# Reading a minibinder interface, edit by edit

The target is an HTH araC/xylS-type domain-containing protein from Verrucomicrobiota.

Target sequence: MGYEAARLLSIMMNGKSIENDHLITIPIKDIIARESTNTFAIEDLVVTQAVQYIRAVAPVYPIHVSEVAARSSLSLSGFNKHFSQHMGHTPKEEIKRVRLAKIQASLKNSNDKISKIAKDMKFGSPEELSRFFKRETGMVPKEYRSRYQNVNSL

Starting minibinder: SPVTDAEVYRAFDAHFTITVAVAKGRHSPEYLPKIDEALEILERMRAQGVYPEFAERAIASLRKSKARIEAAQ

Nothing here is measured at the bench: all structures and binding outcomes are computed predictions.

## 1. Positions 23 and 64

The first candidate puts glutamine in place of both Ala23 and Lys64 of the binder, a change predicted to reduce affinity sharply. Ala23, on helix 1, grazes the target's Glu35, Ser36, Ile42 and Leu45, while Lys64, on helix 3, has no stable contact. The candidate cannot be placed reliably on the target. Glutamine may be too long for position 23, but neither edit is tested alone. The starting design remains the template, the best design so far on which each candidate is built.

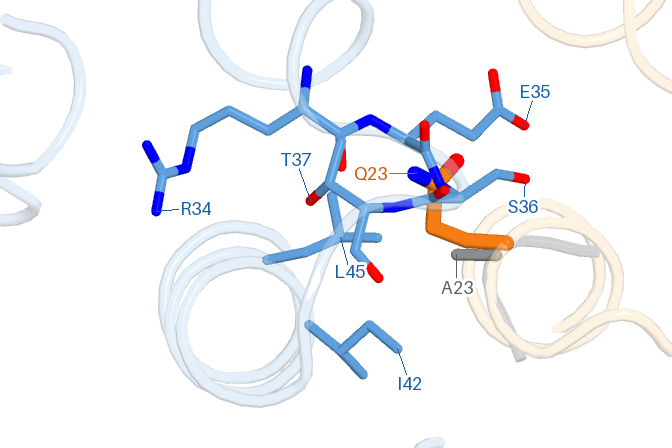
Glutamine in place of Ala23, overlaid on the template's pose near target Glu35, Ser36, Ile42 and Leu45, with the old side chain gray, the new one orange and target residues blue. These views use one predicted model apiece and draw its polar contacts as dashes; the text follows the consensus of the predictions, so the two can differ.

## 2. Position 20

The candidate with isoleucine in place of Val20 is expected to bind far worse. Valine rests against the target's Val46 and Ser72. Isoleucine is similarly branched and only one carbon larger, yet no convincing complex emerges, which suggests there is little spare room. The template keeps valine.

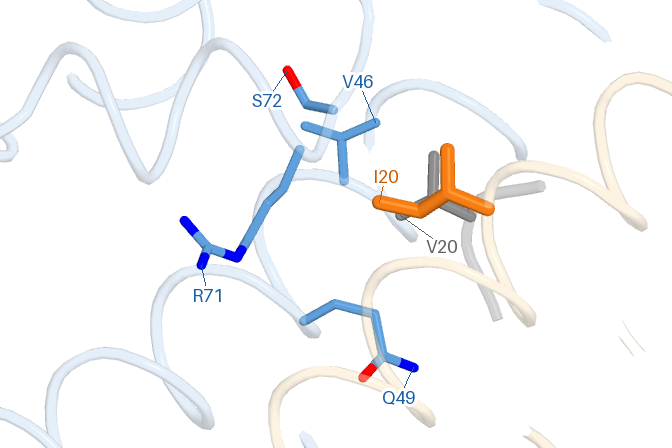
Isoleucine in place of Val20, beside target Val46 and Ser72.

## 3. Positions 15 and 17

With asparagine in place of His15 and valine in place of Thr17, predicted binding is stronger than for the template. His15 hydrogen-bonds to the target's Gln49 and Gln52, and asparagine keeps only the bond to Gln49. Where Thr17 merely brushes target Arg71, valine packs against it, and the binder shifts. Trading a hydroxyl for a methyl may suit the arginine's hydrocarbon stem, though either edit could be responsible. Both are carried forward.

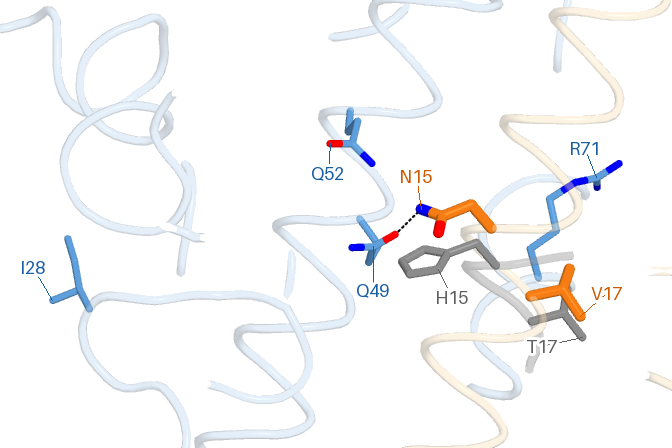
Asparagine in place of His15 and valine in place of Thr17, with target Gln49, Gln52 and Arg71.

## 4. Positions 13 and 24

Leucine in place of Asp13, with arginine in place of Lys24, greatly lowers modelled affinity. Asp13 forms a salt bridge with target Arg71, while Lys24 lies against target Ile42 and hydrogen-bonds to the backbone of target Ser72. The candidate has no dependable bound structure. Leucine cannot supply the charge pairing, a plausible cost that is inseparable here from the arginine's effect. Neither edit is kept.

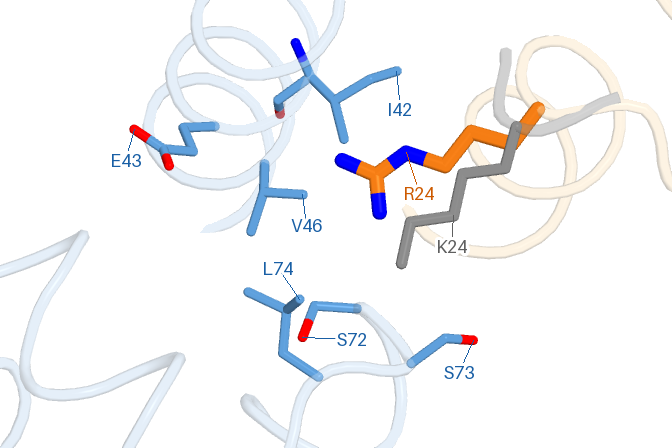
Arginine in place of Lys24, overlaid on the template's pose near target Ile42 and Ser72.

## 5. Position 20

The candidate with phenylalanine in place of Val20 is predicted to bind much worse. Valine's fit against target Val46 and Ser72 gives way to an uncertain placement of the binder. Both isoleucine and phenylalanine are larger than valine, so crowding is the likely problem. Valine stays.

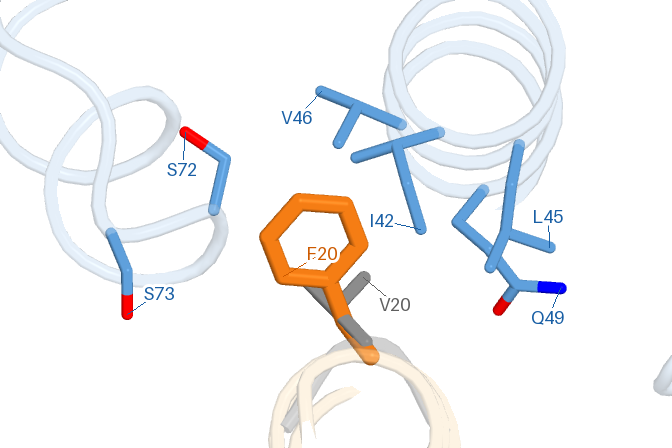
Phenylalanine in place of Val20, overlaid on the template's pose near target Val46 and Ser72.

## 6. Position 24

With threonine in place of Lys24, computed binding is far weaker than for the template. The short, branched side chain loses lysine's contacts with target Ile42 and the Ser72 backbone. The binder also moves, and its Val20 comes away from target Ser72. In this template, lysine's reach seems to help seat the end of helix 1, and it is retained.

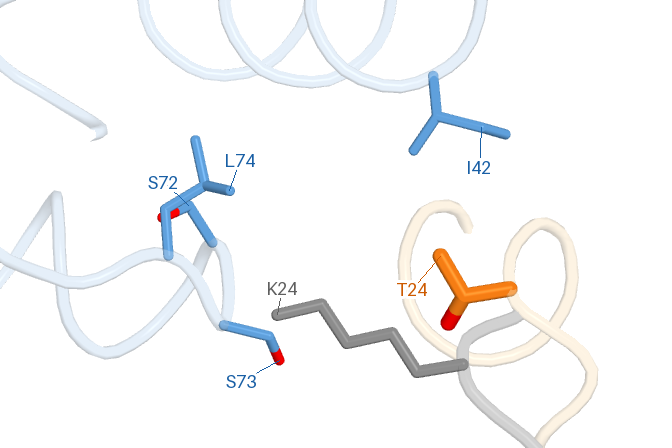
Threonine in place of Lys24, near target Ile42 and Ser72.

## 7. Position 16

Alanine in place of Phe16 brings a large predicted loss of affinity. The ring nestles among the target's Gln49, Ala50, Tyr53, Val68, Arg71 and Ser72. A lone methyl group would leave most of that pocket empty, which probably explains why no reliable complex is found. The template is unchanged.

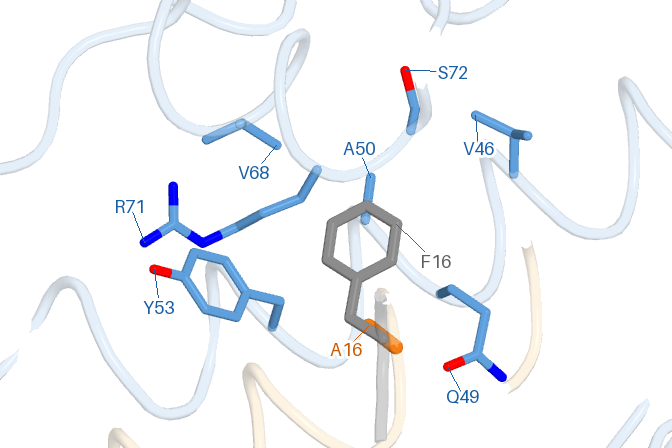
Alanine in place of Phe16, overlaid on the template's pose among target Gln49, Ala50, Tyr53 and Val68.

## 8. Position 53

The candidate with arginine in place of the binder's Glu53 is expected to bind far worse. The glutamate, on helix 3, has no lasting contact with the target. Arginine leans on target Glu19 and forms salt bridges with it and Asp21, while the binder changes position. Those attractions may draw it away from a better fit, but the contacts alone do not explain the loss. The edit is dropped.

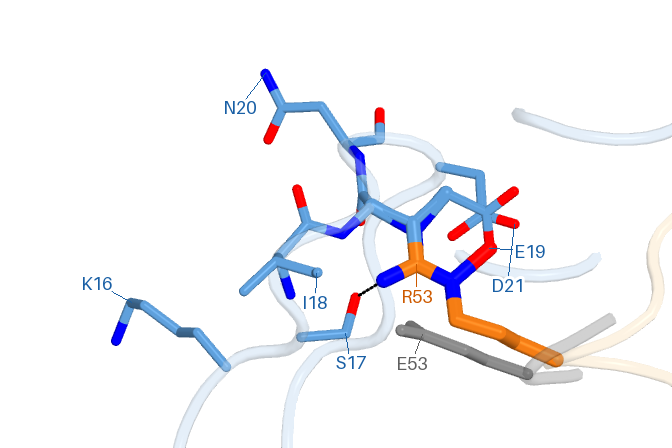
Arginine in place of Glu53, with target Glu19 and Asp21.

## 9. Positions 16 and 57

With methionine in place of Phe16 and lysine in place of Arg57, modelled binding is much weaker than for the template. Phe16 fills the pocket beside target Tyr53, whereas Arg57 only skims target Asn14 and Gln52. The candidate finds no trustworthy binding position. Exchanging a rigid ring for a flexible chain is the likelier cause, though the lysine may contribute. Both edits are left behind.

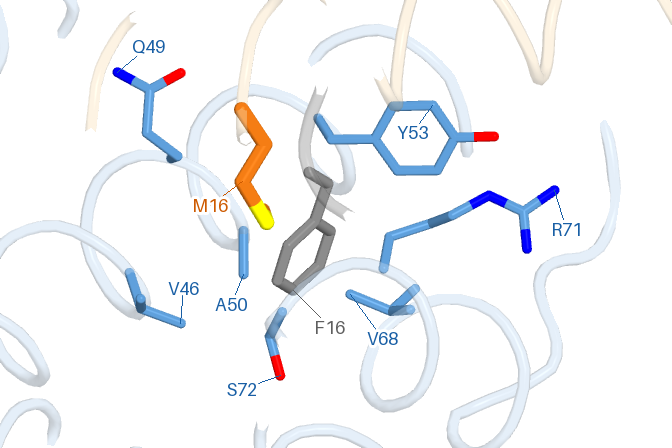
Methionine in place of Phe16, among target Gln49, Tyr53, Val68 and Arg71.

## 10. Position 16

Leucine in place of Phe16 is predicted to cut affinity steeply. The ring's broad contact with target Tyr53, Val68 and their neighbours is replaced by no well-defined complex. Since leucine is hydrophobic too, the pocket appears to need phenylalanine's size and flat shape as well. Phe16 stays.

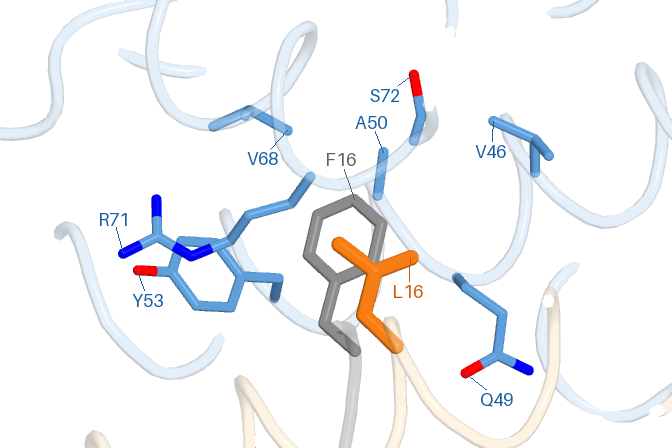
Leucine in place of Phe16, among target Ala50, Tyr53, Val68 and Ser72.

## 11. Positions 9 and 17

The candidate with leucine in place of Tyr9 and glutamate in place of Val17 is computed to bind far worse. Tyr9 packs against the target's Tyr53, Val57 and Tyr61 and hydrogen-bonds to its Arg71. Leucine reaches only Val57 and Tyr61, and glutamate hardly meets Arg71 despite their opposite charges. The binder shifts, taking its Phe12 off target Gln52. Either edit could be costly, and neither is adopted.

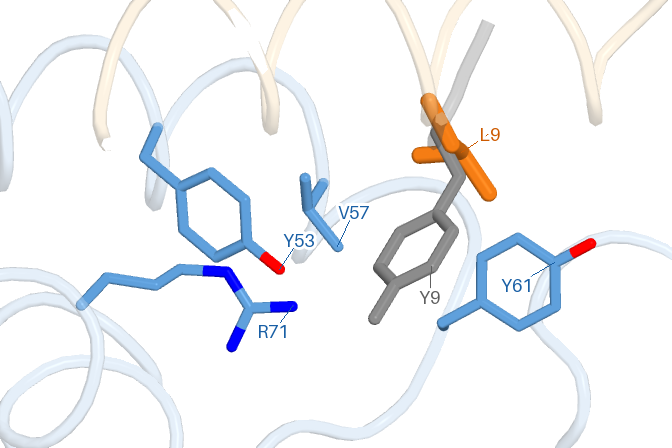
Leucine in place of Tyr9, with target Tyr53, Val57, Tyr61 and Arg71.

## 12. Position 6

With glutamate in place of Ala6, predicted binding is stronger than for the template. A glancing contact with target Tyr61 becomes a backbone hydrogen bond. Alanine makes such a bond in the starting design too, so glutamate may act indirectly, by settling the beginning of helix 1. This candidate becomes the template.

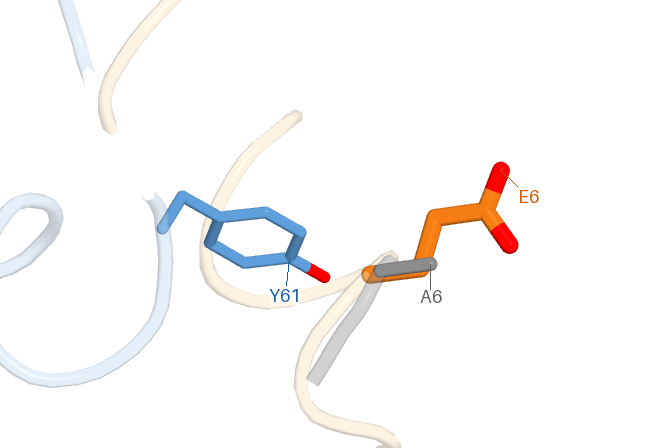
Glutamate in place of Ala6, beside target Tyr61.

## 13. Position 12

Alanine in place of Phe12 brings a large gain in predicted affinity. The ring presses on target Gln52 and Ala56, whereas alanine only grazes target Tyr53, Ala56 and Val57. Meanwhile the binder's Phe54, on helix 3, gains packing against Ala56. The bulky ring may have been holding the two surfaces apart, so a residue in contact is not necessarily helping. Ala12 joins the template.

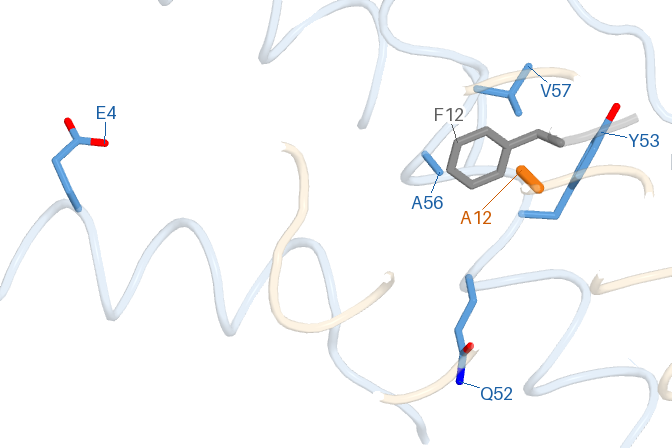
Alanine in place of Phe12, near target Gln52, Tyr53, Ala56 and Val57.

## 14. Positions 13 and 15

The candidate with tyrosine in place of Asp13 and glutamine in place of Asn15 is expected to bind much worse. Tyrosine still lies against target Arg71 but loses the salt bridge, while glutamine preserves the hydrogen bond to target Gln49. The binder moves, separating its Thr19 from target Leu45 and its Tyr51 from target Ala56. As in candidate 4, the missing charge is a suspect but is not isolated. The template stands.

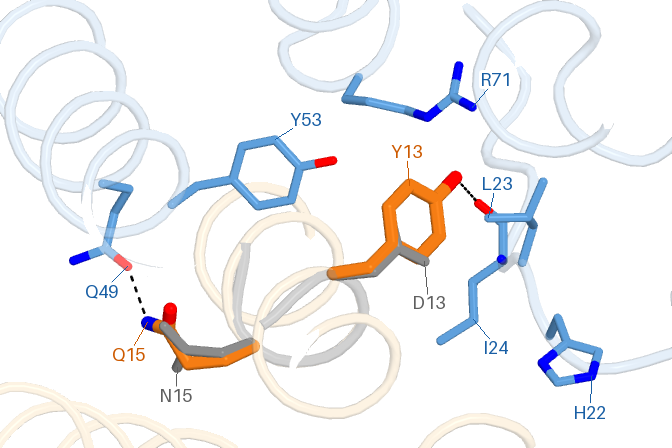
Tyrosine in place of Asp13 and glutamine in place of Asn15, near target Gln49 and Arg71, with the template overlaid on the new pose.

## 15. Position 23

With glycine in place of Ala23, modelled binding is about the same as for the template. Alanine lightly touches target Leu45, and glycine makes similarly faint contact with Leu45 and Ile42. The binder's Thr19 loses its packing against Leu45 at no evident cost. The alanine methyl seems to add little, but it stays in the template.

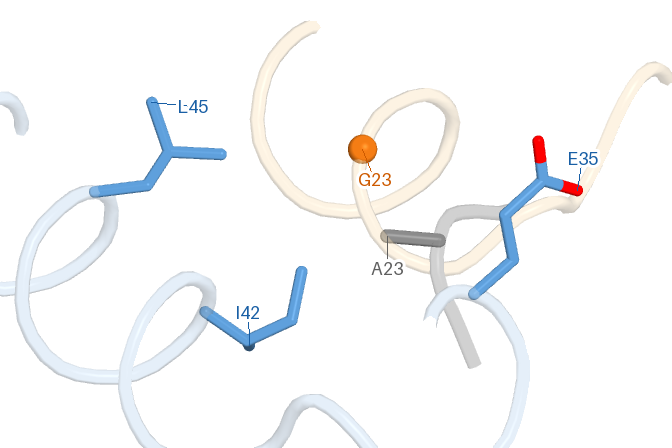
Glycine in place of Ala23, near target Glu35, Ile42 and Leu45.

## 16. Positions 24 and 68

Alanine in place of Lys24, with lysine in place of Arg68, is predicted to be neutral for affinity. Packing against target Ile42 dwindles to a light touch and the binder shifts, while neither residue at binder position 68 holds a contact. The contrast with candidate 6 may arise because Lys24 no longer bonds to target Ser72 in this template, or because alanine suits a helix better than threonine does. Neither edit is carried forward.

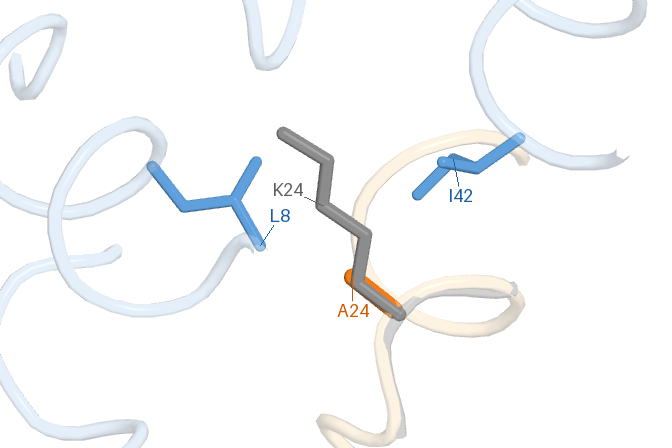
Alanine in place of Lys24, near target Leu8 and Ile42, with the template overlaid on the new pose.

## 17. Position 51

The candidate with isoleucine in place of Tyr51 is expected to bind about equally well. Both side chains sit against target Ala56 from a binder loop, so the aromatic ring appears dispensable. The binder's Asp5 gains packing with target Tyr61 and a salt bridge to target Lys122, without a net benefit. The template keeps tyrosine.

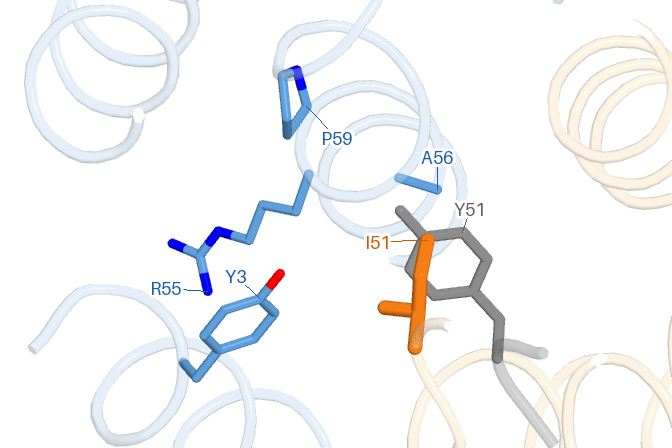
Isoleucine in place of Tyr51, near target Arg55, Ala56 and Pro59.

## What the target wants

Best design overall: SPVTDEEVYRAADANFVITVAVAKGRHSPEYLPKIDEALEILERMRAQGVYPEFAERAIASLRKSKARIEAAQ

This is candidate 13, with glutamate in place of Ala6, alanine in place of Phe12, asparagine in place of His15 and valine in place of Thr17. Its interface is modelled with confidence, and it is predicted to bind far better than the starting design.

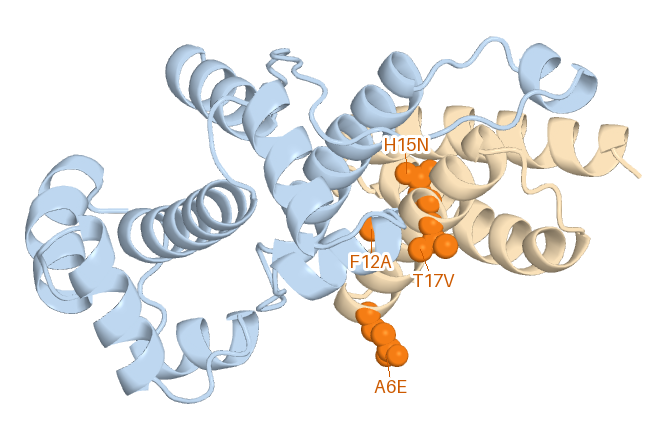
The whole complex, with the target pale blue, the binder pale orange and the edited Glu6, Ala12, Asn15 and Val17 side chains as orange spheres.

The predictions favor an interface carried by binder helix 1, with phenylalanine at 16 in the pocket beside target Tyr53 and Val68, and a compact valine at 20 against target Val46. Paired edits point, less firmly, to tyrosine at 9, aspartate at 13 and valine at 17 around target Arg71, with asparagine at 15 bonding to target Gln49. Glutamate is favored at 6, near target Tyr61. Position 12 does better small, apparently letting the binder's Phe54 reach target Ala56.

The predictions argue against enlarging Val20, replacing the ring at 16, or putting threonine at 24 or arginine at 53. Glycine at 23 and isoleucine at 51 are tolerated. On this target, a close fit appears to matter more than added bulk or extra salt bridges at the edges.